Side-chain replacements in a minibinder against Phytoplasma regulatory protein Spx

Target, Spx: MVFIYTTNRCSSCQKAKKWLELHNIHYKEKNLNNFTLTESDIDLILSYEEIDFTKIISTRSKIFKEQQIDLFSLKTQQVKKFIVKNPGICKKPIICNSKSIVIGYNQEDIRIFMPKNLRQYIIRNNISIKNNSYIKKIKKYFSDLRKNQ

Starting binder, 70 residues: SDEEEELILEQILYVFLSIKIAQEEIAAARRRGGRAGEARVAELQRELAEHRAQIRELAAKLERHQRAKQ

Modelled complex:
Amino acid sequence: MVFIYTTNRCSSCQKAKKWLELHNIHYKEKNLNNFTLTESDIDLILSYEEIDFTKIISTRSKIFKEQQIDLFSLKTQQVKKFIVKNPGICKKPIICNSKSIVIGYNQEDIRIFMPKNLRQYIIRNNISIKNNSYIKKIKKYFSDLRKNQ
Amino acid sequence: SDEEEELILEQILYVFLSIKIAQEEIAAARRRGGRAGEARVAELQRELAEHRAQIRELAAKLERHQRAKQ
Repeated sequence: MVFIYTTNRCSSCQKAKKWLELHNIHYKEKNLNNFTLTESDIDLILSYEEIDFTKIISTRSKIFKEQQIDLFSLKTQQVKKFIVKNPGICKKPIICNSKSIVIGYNQEDIRIFMPKNLRQYIIRNNISIKNNSYIKKIKKYFSDLRKNQ
Repeated sequence: SDEEEELILEQILYVFLSIKIAQEEIAAARRRGGRAGEARVAELQRELAEHRAQIRELAAKLERHQRAKQ
């Protein structure tokens, strides 16, 4: 299962969702404008390899710039509570499954969410989007479907 | 545009692959049998129906786009 943390008016979030939808990848959206971010969500995000608060917090955000205290010098529990109260401080989107996390939208990084069974099927059948032979098979499938209706 | 047509075809490809994978999984679940196998087949049949509805909708979208190009 893929989860995506988003906000309203986020172009990178829309690009990520469109990429997942294009590839027929099921996902659940946690839009922070409608969803209450919890300490458990933050613990989940921090559980991924090489993830810490420097990866999650947007230092360019207005909320970060307004702080008088260096958030990166605080204890973990203090920072988690701050993020829960101020979810707008987070980088977006945050995309994760059981094994992997990607922060922000990047066309190459997001490919890690391609399902294993789909990757194996593609390799096993030598499928290429640029390979017209497979596109011809799909077009024939639709042509046959219409004749039988 | 030609770019829009390619995106529709790419989306159709991934839905078509999902259909093929679900069909293989149904066959495997039927070979296993039992209550667990039957429950898995029912779940996969619902997913397959959703994919087929999705691919019919995309095919209609493709046809409309191709007609608009002419």

The site on Spx combined a helix end and loop around Leu22, His23 and Asn24 with a largely hydrophobic surface that included Leu118, Tyr121, Ile129, Ile138 and Phe142. The starting binder laid its first helix across both regions, while its second helix touched target Phe142. All structures and binding effects described here came from computation, and none was measured. Each variant was built from the best design so far, called the incumbent, and compared with it.

1. The binder bearing histidine in place of Tyr14 and asparagine in place of Val15 was predicted to underperform the incumbent. On the first helix, Tyr14 had rested against target His23, Met114 and Leu118, and Val15 against target Asn24. The variant could not be placed reliably on Spx. Both replacements reduced hydrophobic surface, a plausible cause, but their effects could not be separated.

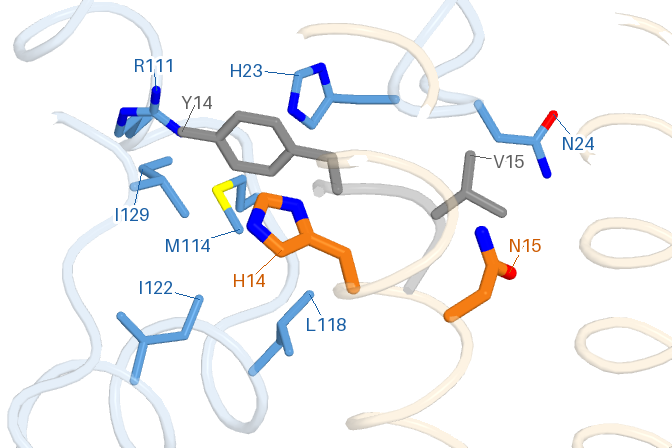
Histidine in place of Tyr14 and asparagine in place of Val15 near target His23, Asn24, Met114 and Leu118, with old side chains gray, new ones orange and target residues blue. Here and below, any dashes link polar atoms that lie close in one sampled model; the text follows the consensus of the predictions, so the two can differ.

2. Given phenylalanine in place of Leu7, binding was expected to improve. Leu7, early in the first helix, had only grazed target Leu22, whereas the phenylalanine packed against both Leu22 and Lys18. The larger ring probably covered more of the leucine and reached the hydrocarbon part of the lysine side chain. This variant became the incumbent.

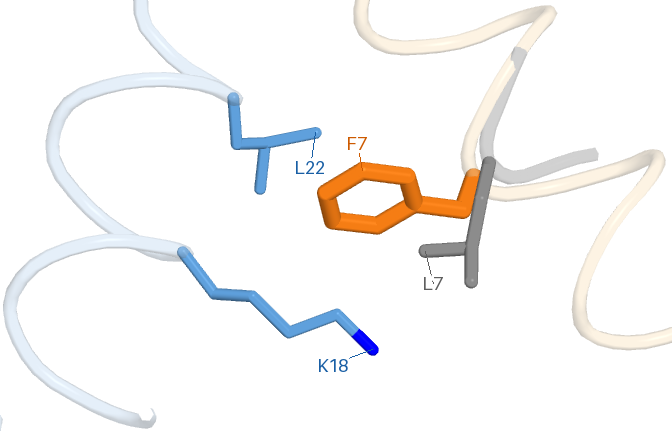
Phenylalanine in place of Leu7, beside target Lys18 and Leu22.

3. The variant with isoleucine in place of Phe7 and histidine in place of Leu13 was predicted to bind far less strongly. Phe7 had covered target Lys18 and Leu22, and Leu13 had met target Ile138. No dependable arrangement of the complex emerged. Losing the ring, setting a polar histidine against a hydrophobic patch, or both could have been responsible.

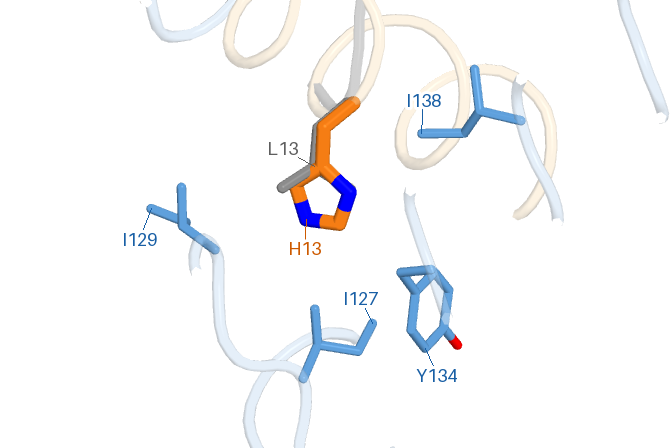
Histidine in place of Leu13, overlaid on the earlier pose near target Ile127, Ile129, Tyr134 and Ile138.

4. Valine in place of Phe7, phenylalanine in place of Lys20 and serine in place of Glu25 together appeared highly detrimental to modelled binding. The old residues had engaged the target along the helix: Phe7 at Lys18 and Leu22, Lys20 at Tyr121, and Glu25 through a hydrogen bond to Asn117. The variant's position was uncertain, perhaps because shorter side chains at 7 and 25 loosened both ends at once.

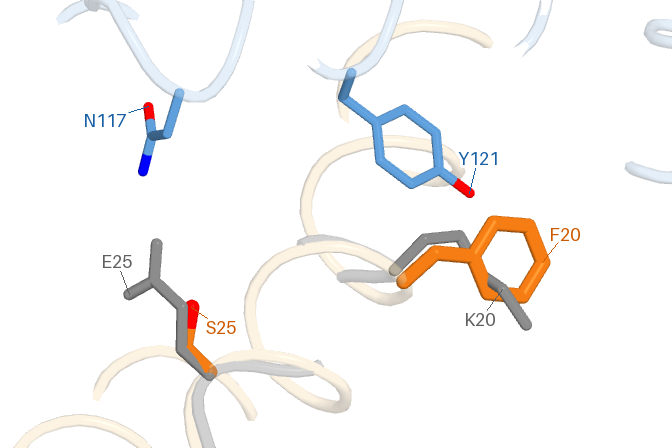
Phenylalanine in place of Lys20 and serine in place of Glu25, overlaid on the earlier pose near target Asn117 and Tyr121.

5. For arginine in place of both Phe7 and Tyr14, the computed effect on binding was strongly unfavorable. Between them, the two rings had covered target Lys18, Leu22, His23 and Leu118. No trustworthy pose was found with the arginines. Flexible, charged side chains presumably suited the leucines poorly, and target Lys18 may have repelled the one at position 7.

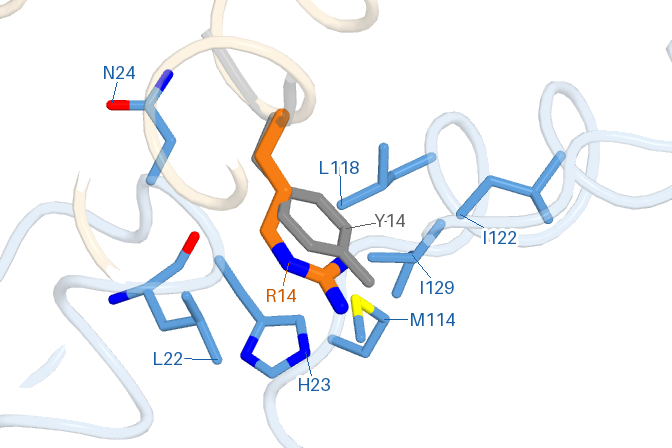
Arginine in place of Tyr14, overlaid on the earlier pose near target Leu22, His23, Met114 and Leu118.

6. The binder bearing threonine in place of Glu10 was predicted to perform like the incumbent. Glu10 had touched target Leu22 and Ile129, and threonine retained only Leu22. Neither the negative charge nor the reach to Ile129 seemed to matter much. The incumbent stayed as it was.

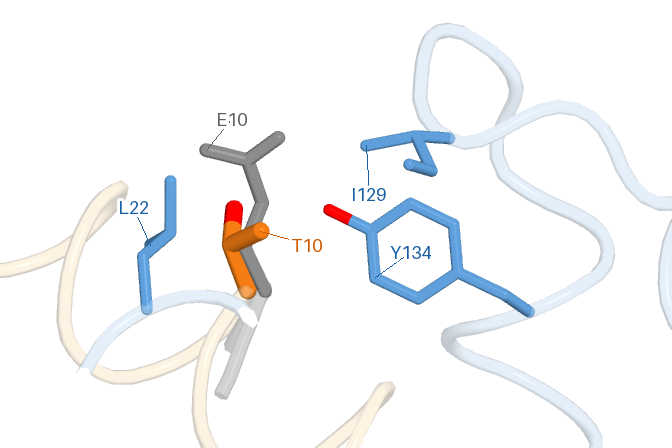
Threonine in place of Glu10, with target Leu22, Ile129 and Tyr134.

7. Given methionine in place of Ile12, glycine in place of Lys20 and alanine in place of Arg52, binding was expected to diminish. Methionine preserved the packing on target Ile138 and Phe142, position 52 had no consistent partner on Spx either way, and binder Leu9 gained target Ile135. Glycine, however, all but lost the lysine's contact with target Tyr121. Since glycine also tends to destabilize helices, it was the likeliest cause, though it was not tested alone.

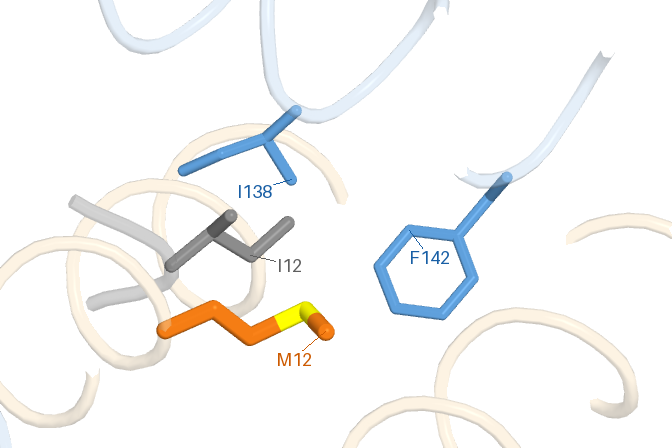
Methionine in place of Ile12, beside target Ile138 and Phe142.

8. The variant with methionine in place of Ser1 was predicted to bind about as strongly as the incumbent. Neither residue, at the binder's unstructured tip, made lasting contact with Spx. Binder Arg56 picked up target Leu145 without evident benefit, and the replacement was not kept.

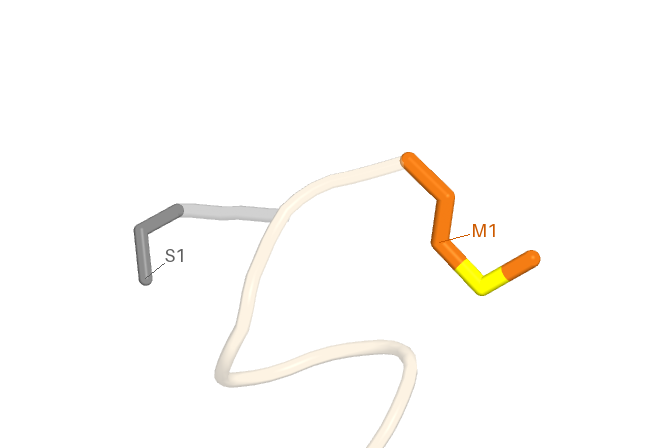
Methionine in place of Ser1, with the old binder overlaid on the new pose and no target residue near enough to draw.

9. Serine in place of Glu24 appeared detrimental to modelled binding. Glu24, toward the far end of the first helix, had leaned on target Tyr121 and formed a salt bridge with target Arg124. Serine maintained neither interaction. This single replacement suggested that the position needed the glutamate's length, its negative charge, or both.

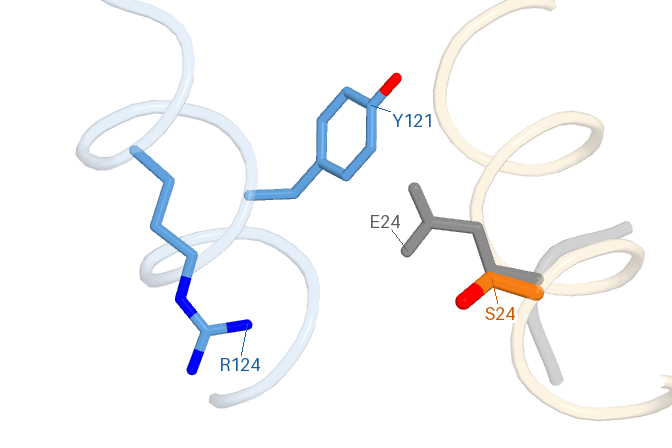
Serine in place of Glu24, with target Tyr121 and Arg124.

10. For valine in place of Gln11, the computed effect on binding was strongly unfavorable. Gln11 had lain against target Leu22, and the variant had no reliable placement. Valine is more hydrophobic, but it is also shorter, branched close to the backbone and less comfortable in a helix. Shape or polarity therefore seemed to count for more here than hydrophobicity.

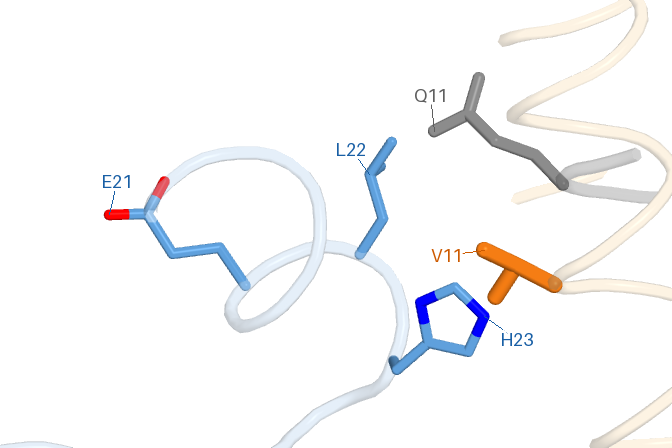
Valine in place of Gln11, near target Glu21, Leu22 and His23.

11. The binder bearing glutamate in place of Ile21 and tyrosine in place of Ile55 was predicted to perform like the incumbent. Ile21 had packed against target Asn117, Leu118 and Tyr121, and Ile55, on the second helix, against target Tyr141 and Phe142. The variant sat differently, with its new glutamate in a salt bridge to target Arg119 and its tyrosine lacking a steady partner. The tie thus said little about tolerance for these residues in the original pose, and neither was carried forward.

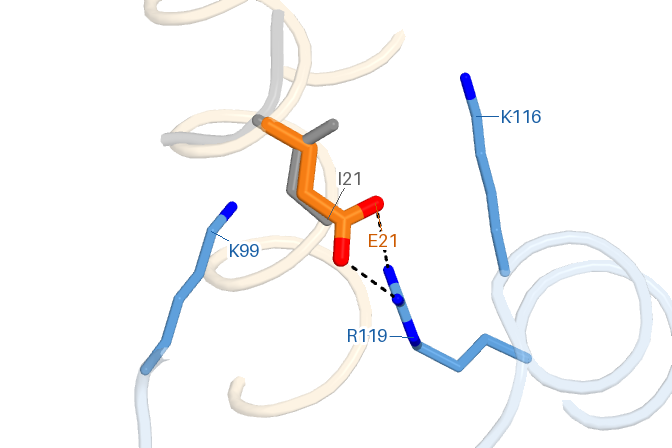
Glutamate in place of Ile21 near target Lys99, Lys116 and Arg119, with the old binder overlaid on the new pose.

12. Given valine in place of Glu10, binding was expected to be essentially unaltered. Like threonine, valine kept target Leu22 and gave up Ile129. Charged, polar and nonpolar residues had now fared alike here, which implied that modest contact with the leucine sufficed. The incumbent was retained.

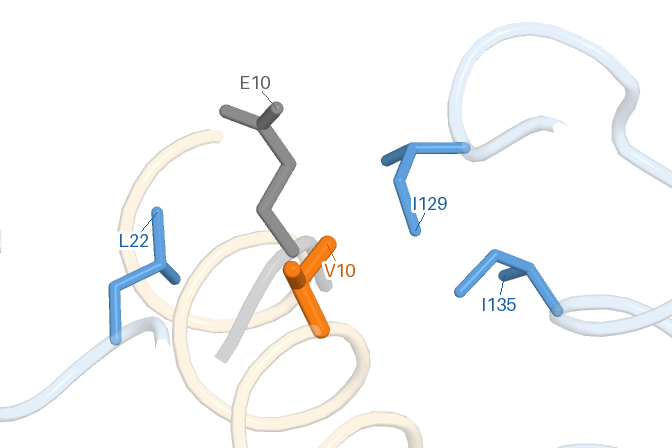
Valine in place of Glu10, with target Leu22, Ile129 and Ile135.

13. The variant with isoleucine in place of Phe16 and arginine in place of Gln54 was predicted to bind more strongly. Phe16 had touched target Tyr134, Ile138 and Tyr141, while isoleucine reached only Tyr141. On the second helix, Gln54's hydrogen bond to target Asn24 gave way to a glancing arginine contact, and binder His51 bonded to Asn24 instead. Binder Leu17 also lost target Ile127. These contacts did not explain the gain, but both replacements entered the incumbent.

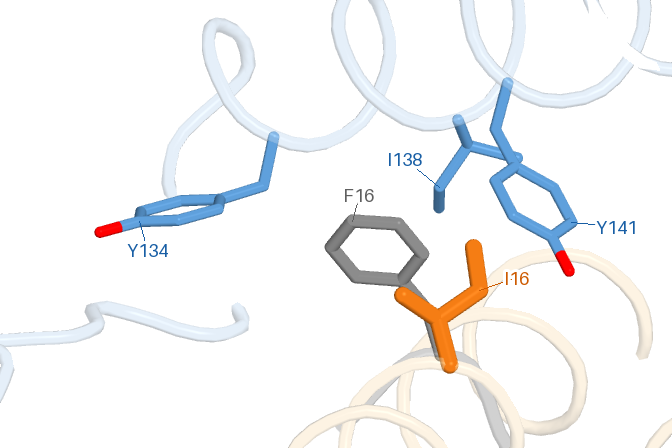
Isoleucine in place of Phe16, with target Tyr134, Ile138 and Tyr141.

14. Aspartate in place of Phe7, alanine in place of Glu10 and arginine in place of Leu13 together appeared severely detrimental to modelled binding. The old side chains had collectively covered target Lys18, Leu22 and Ile129, and the new complex could not be defined with confidence. Since position 10 had been tolerant, the charges introduced at hydrophobic positions 7 and 13 were the more plausible causes.

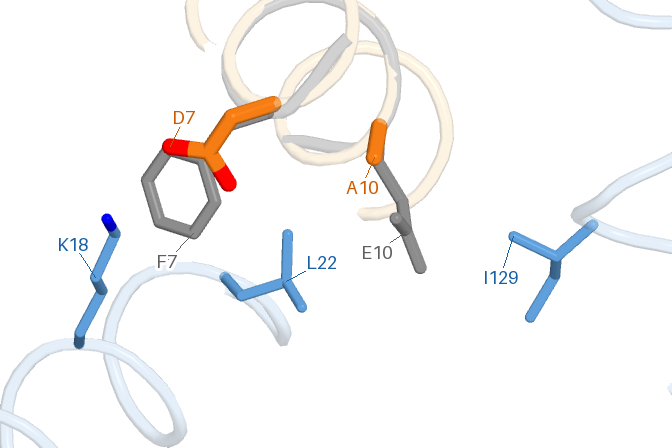
Aspartate in place of Phe7 and alanine in place of Glu10, overlaid on the earlier pose near target Lys18, Leu22 and Ile129.

15. For threonine in place of Glu10, phenylalanine in place of Ile16 and valine in place of Ile21, the computed effect on binding was favorable. Threonine kept target Leu22 but not Ile129, the restored phenylalanine lost target Tyr141, and valine preserved the packing on target Asn117, Leu118 and Tyr121. Binder Phe7 gained target Glu21, while binder Gln11 formed hydrogen bonds to the backbone of that glutamate and, through its own backbone, to target Asn24. These gains may have outweighed the packing that binder Tyr14 and Leu17 lost around target Leu118 and Tyr121. No replacement could be credited alone, and all three joined the incumbent.

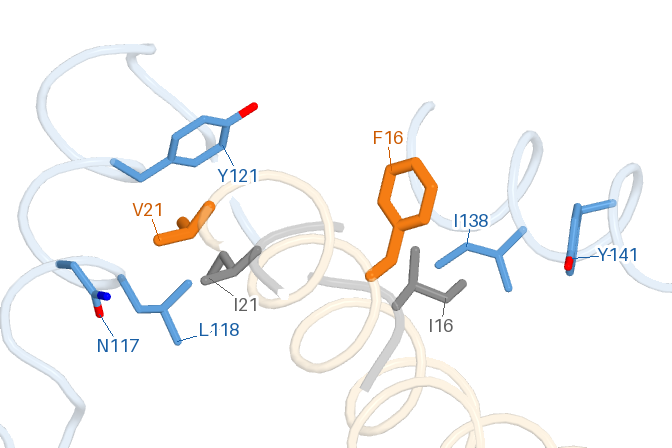
Valine in place of Ile21 and phenylalanine in place of Ile16, with target Asn117, Leu118, Tyr121, Ile138 and Tyr141.

16. The binder bearing valine in place of Gln11, now in this new background, was predicted to underperform the incumbent. Valine still touched target Leu22, but the hydrogen bonds to target Glu21 and Asn24 disappeared, as did binder Arg54's bond to Asn24. Packing elsewhere shifted both ways. Together with variant 10, this pointed to a need for glutamine's longer, polar side chain.

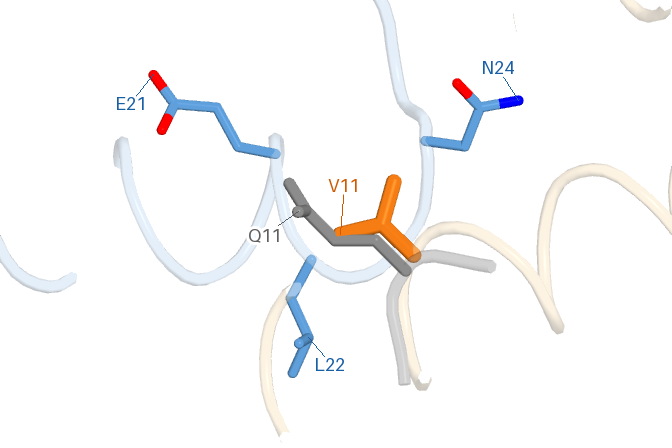
Valine in place of Gln11, with target Glu21, Leu22 and Asn24.

17. Given tyrosine in place of Phe7, alanine in place of Ile12 and glutamate in place of Ile55, binding was expected to diminish. Tyrosine kept target Leu22 and hydrogen-bonded to the backbone of Lys18 but lost Glu21, while alanine still touched target Phe142. The glutamate, where isoleucine had lacked steady contact, bonded to target Tyr141 and packed against it, Phe142 and Leu145. Binder Glu5 also gained a salt bridge to target Lys139. Binder Gln11 lost its hydrogen bonds, however, which may have cost more than the new contacts supplied.

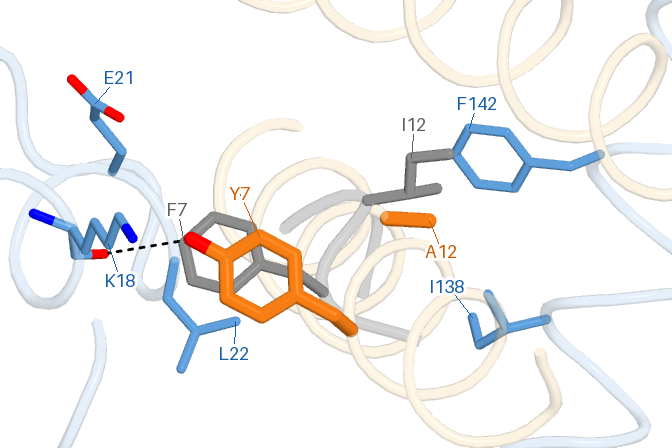
Tyrosine in place of Phe7 and alanine in place of Ile12, with target Lys18, Glu21, Leu22, Ile138 and Phe142.

The best design overall was variant 15, which had a confidently modelled interface and was predicted to bind far better than the start. It carried phenylalanine in place of Leu7, threonine in place of Glu10, valine in place of Ile21 and arginine in place of Gln54.

Final binder: SDEEEEFILTQILYVFLSIKVAQEEIAAARRRGGRAGEARVAELQRELAEHRARIRELAAKLERHQRAKQ

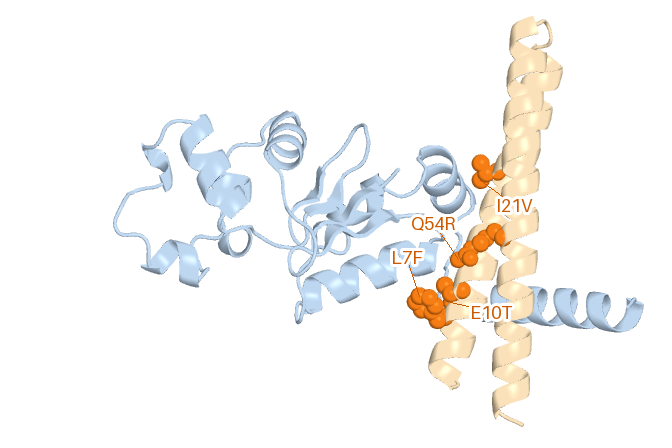
The whole final complex, with the target pale blue, the binder pale orange and side chains that differ from the start as orange spheres.

The predictions favored a first helix with a hydrophobic face and well-placed polar anchors. Single replacements gave the clearest evidence: phenylalanine at binder position 7 against target Lys18 and Leu22, glutamine at 11 beside target Glu21 and Leu22, and glutamate at 24 paired with target Arg124. Combined replacements suggested, less firmly, keeping leucine at 13, tyrosine at 14, valine at 15, a long side chain at 20 against target Tyr121, and glutamate at 25 for target Asn117. Position 10 accepted varied chemistry, and either isoleucine or valine fitted at 21. The predictions argued against valine at 11, serine at 24, and combinations that put charge at 7, 13 or 14 or glycine at 20. Added contacts elsewhere did not reliably improve computed binding.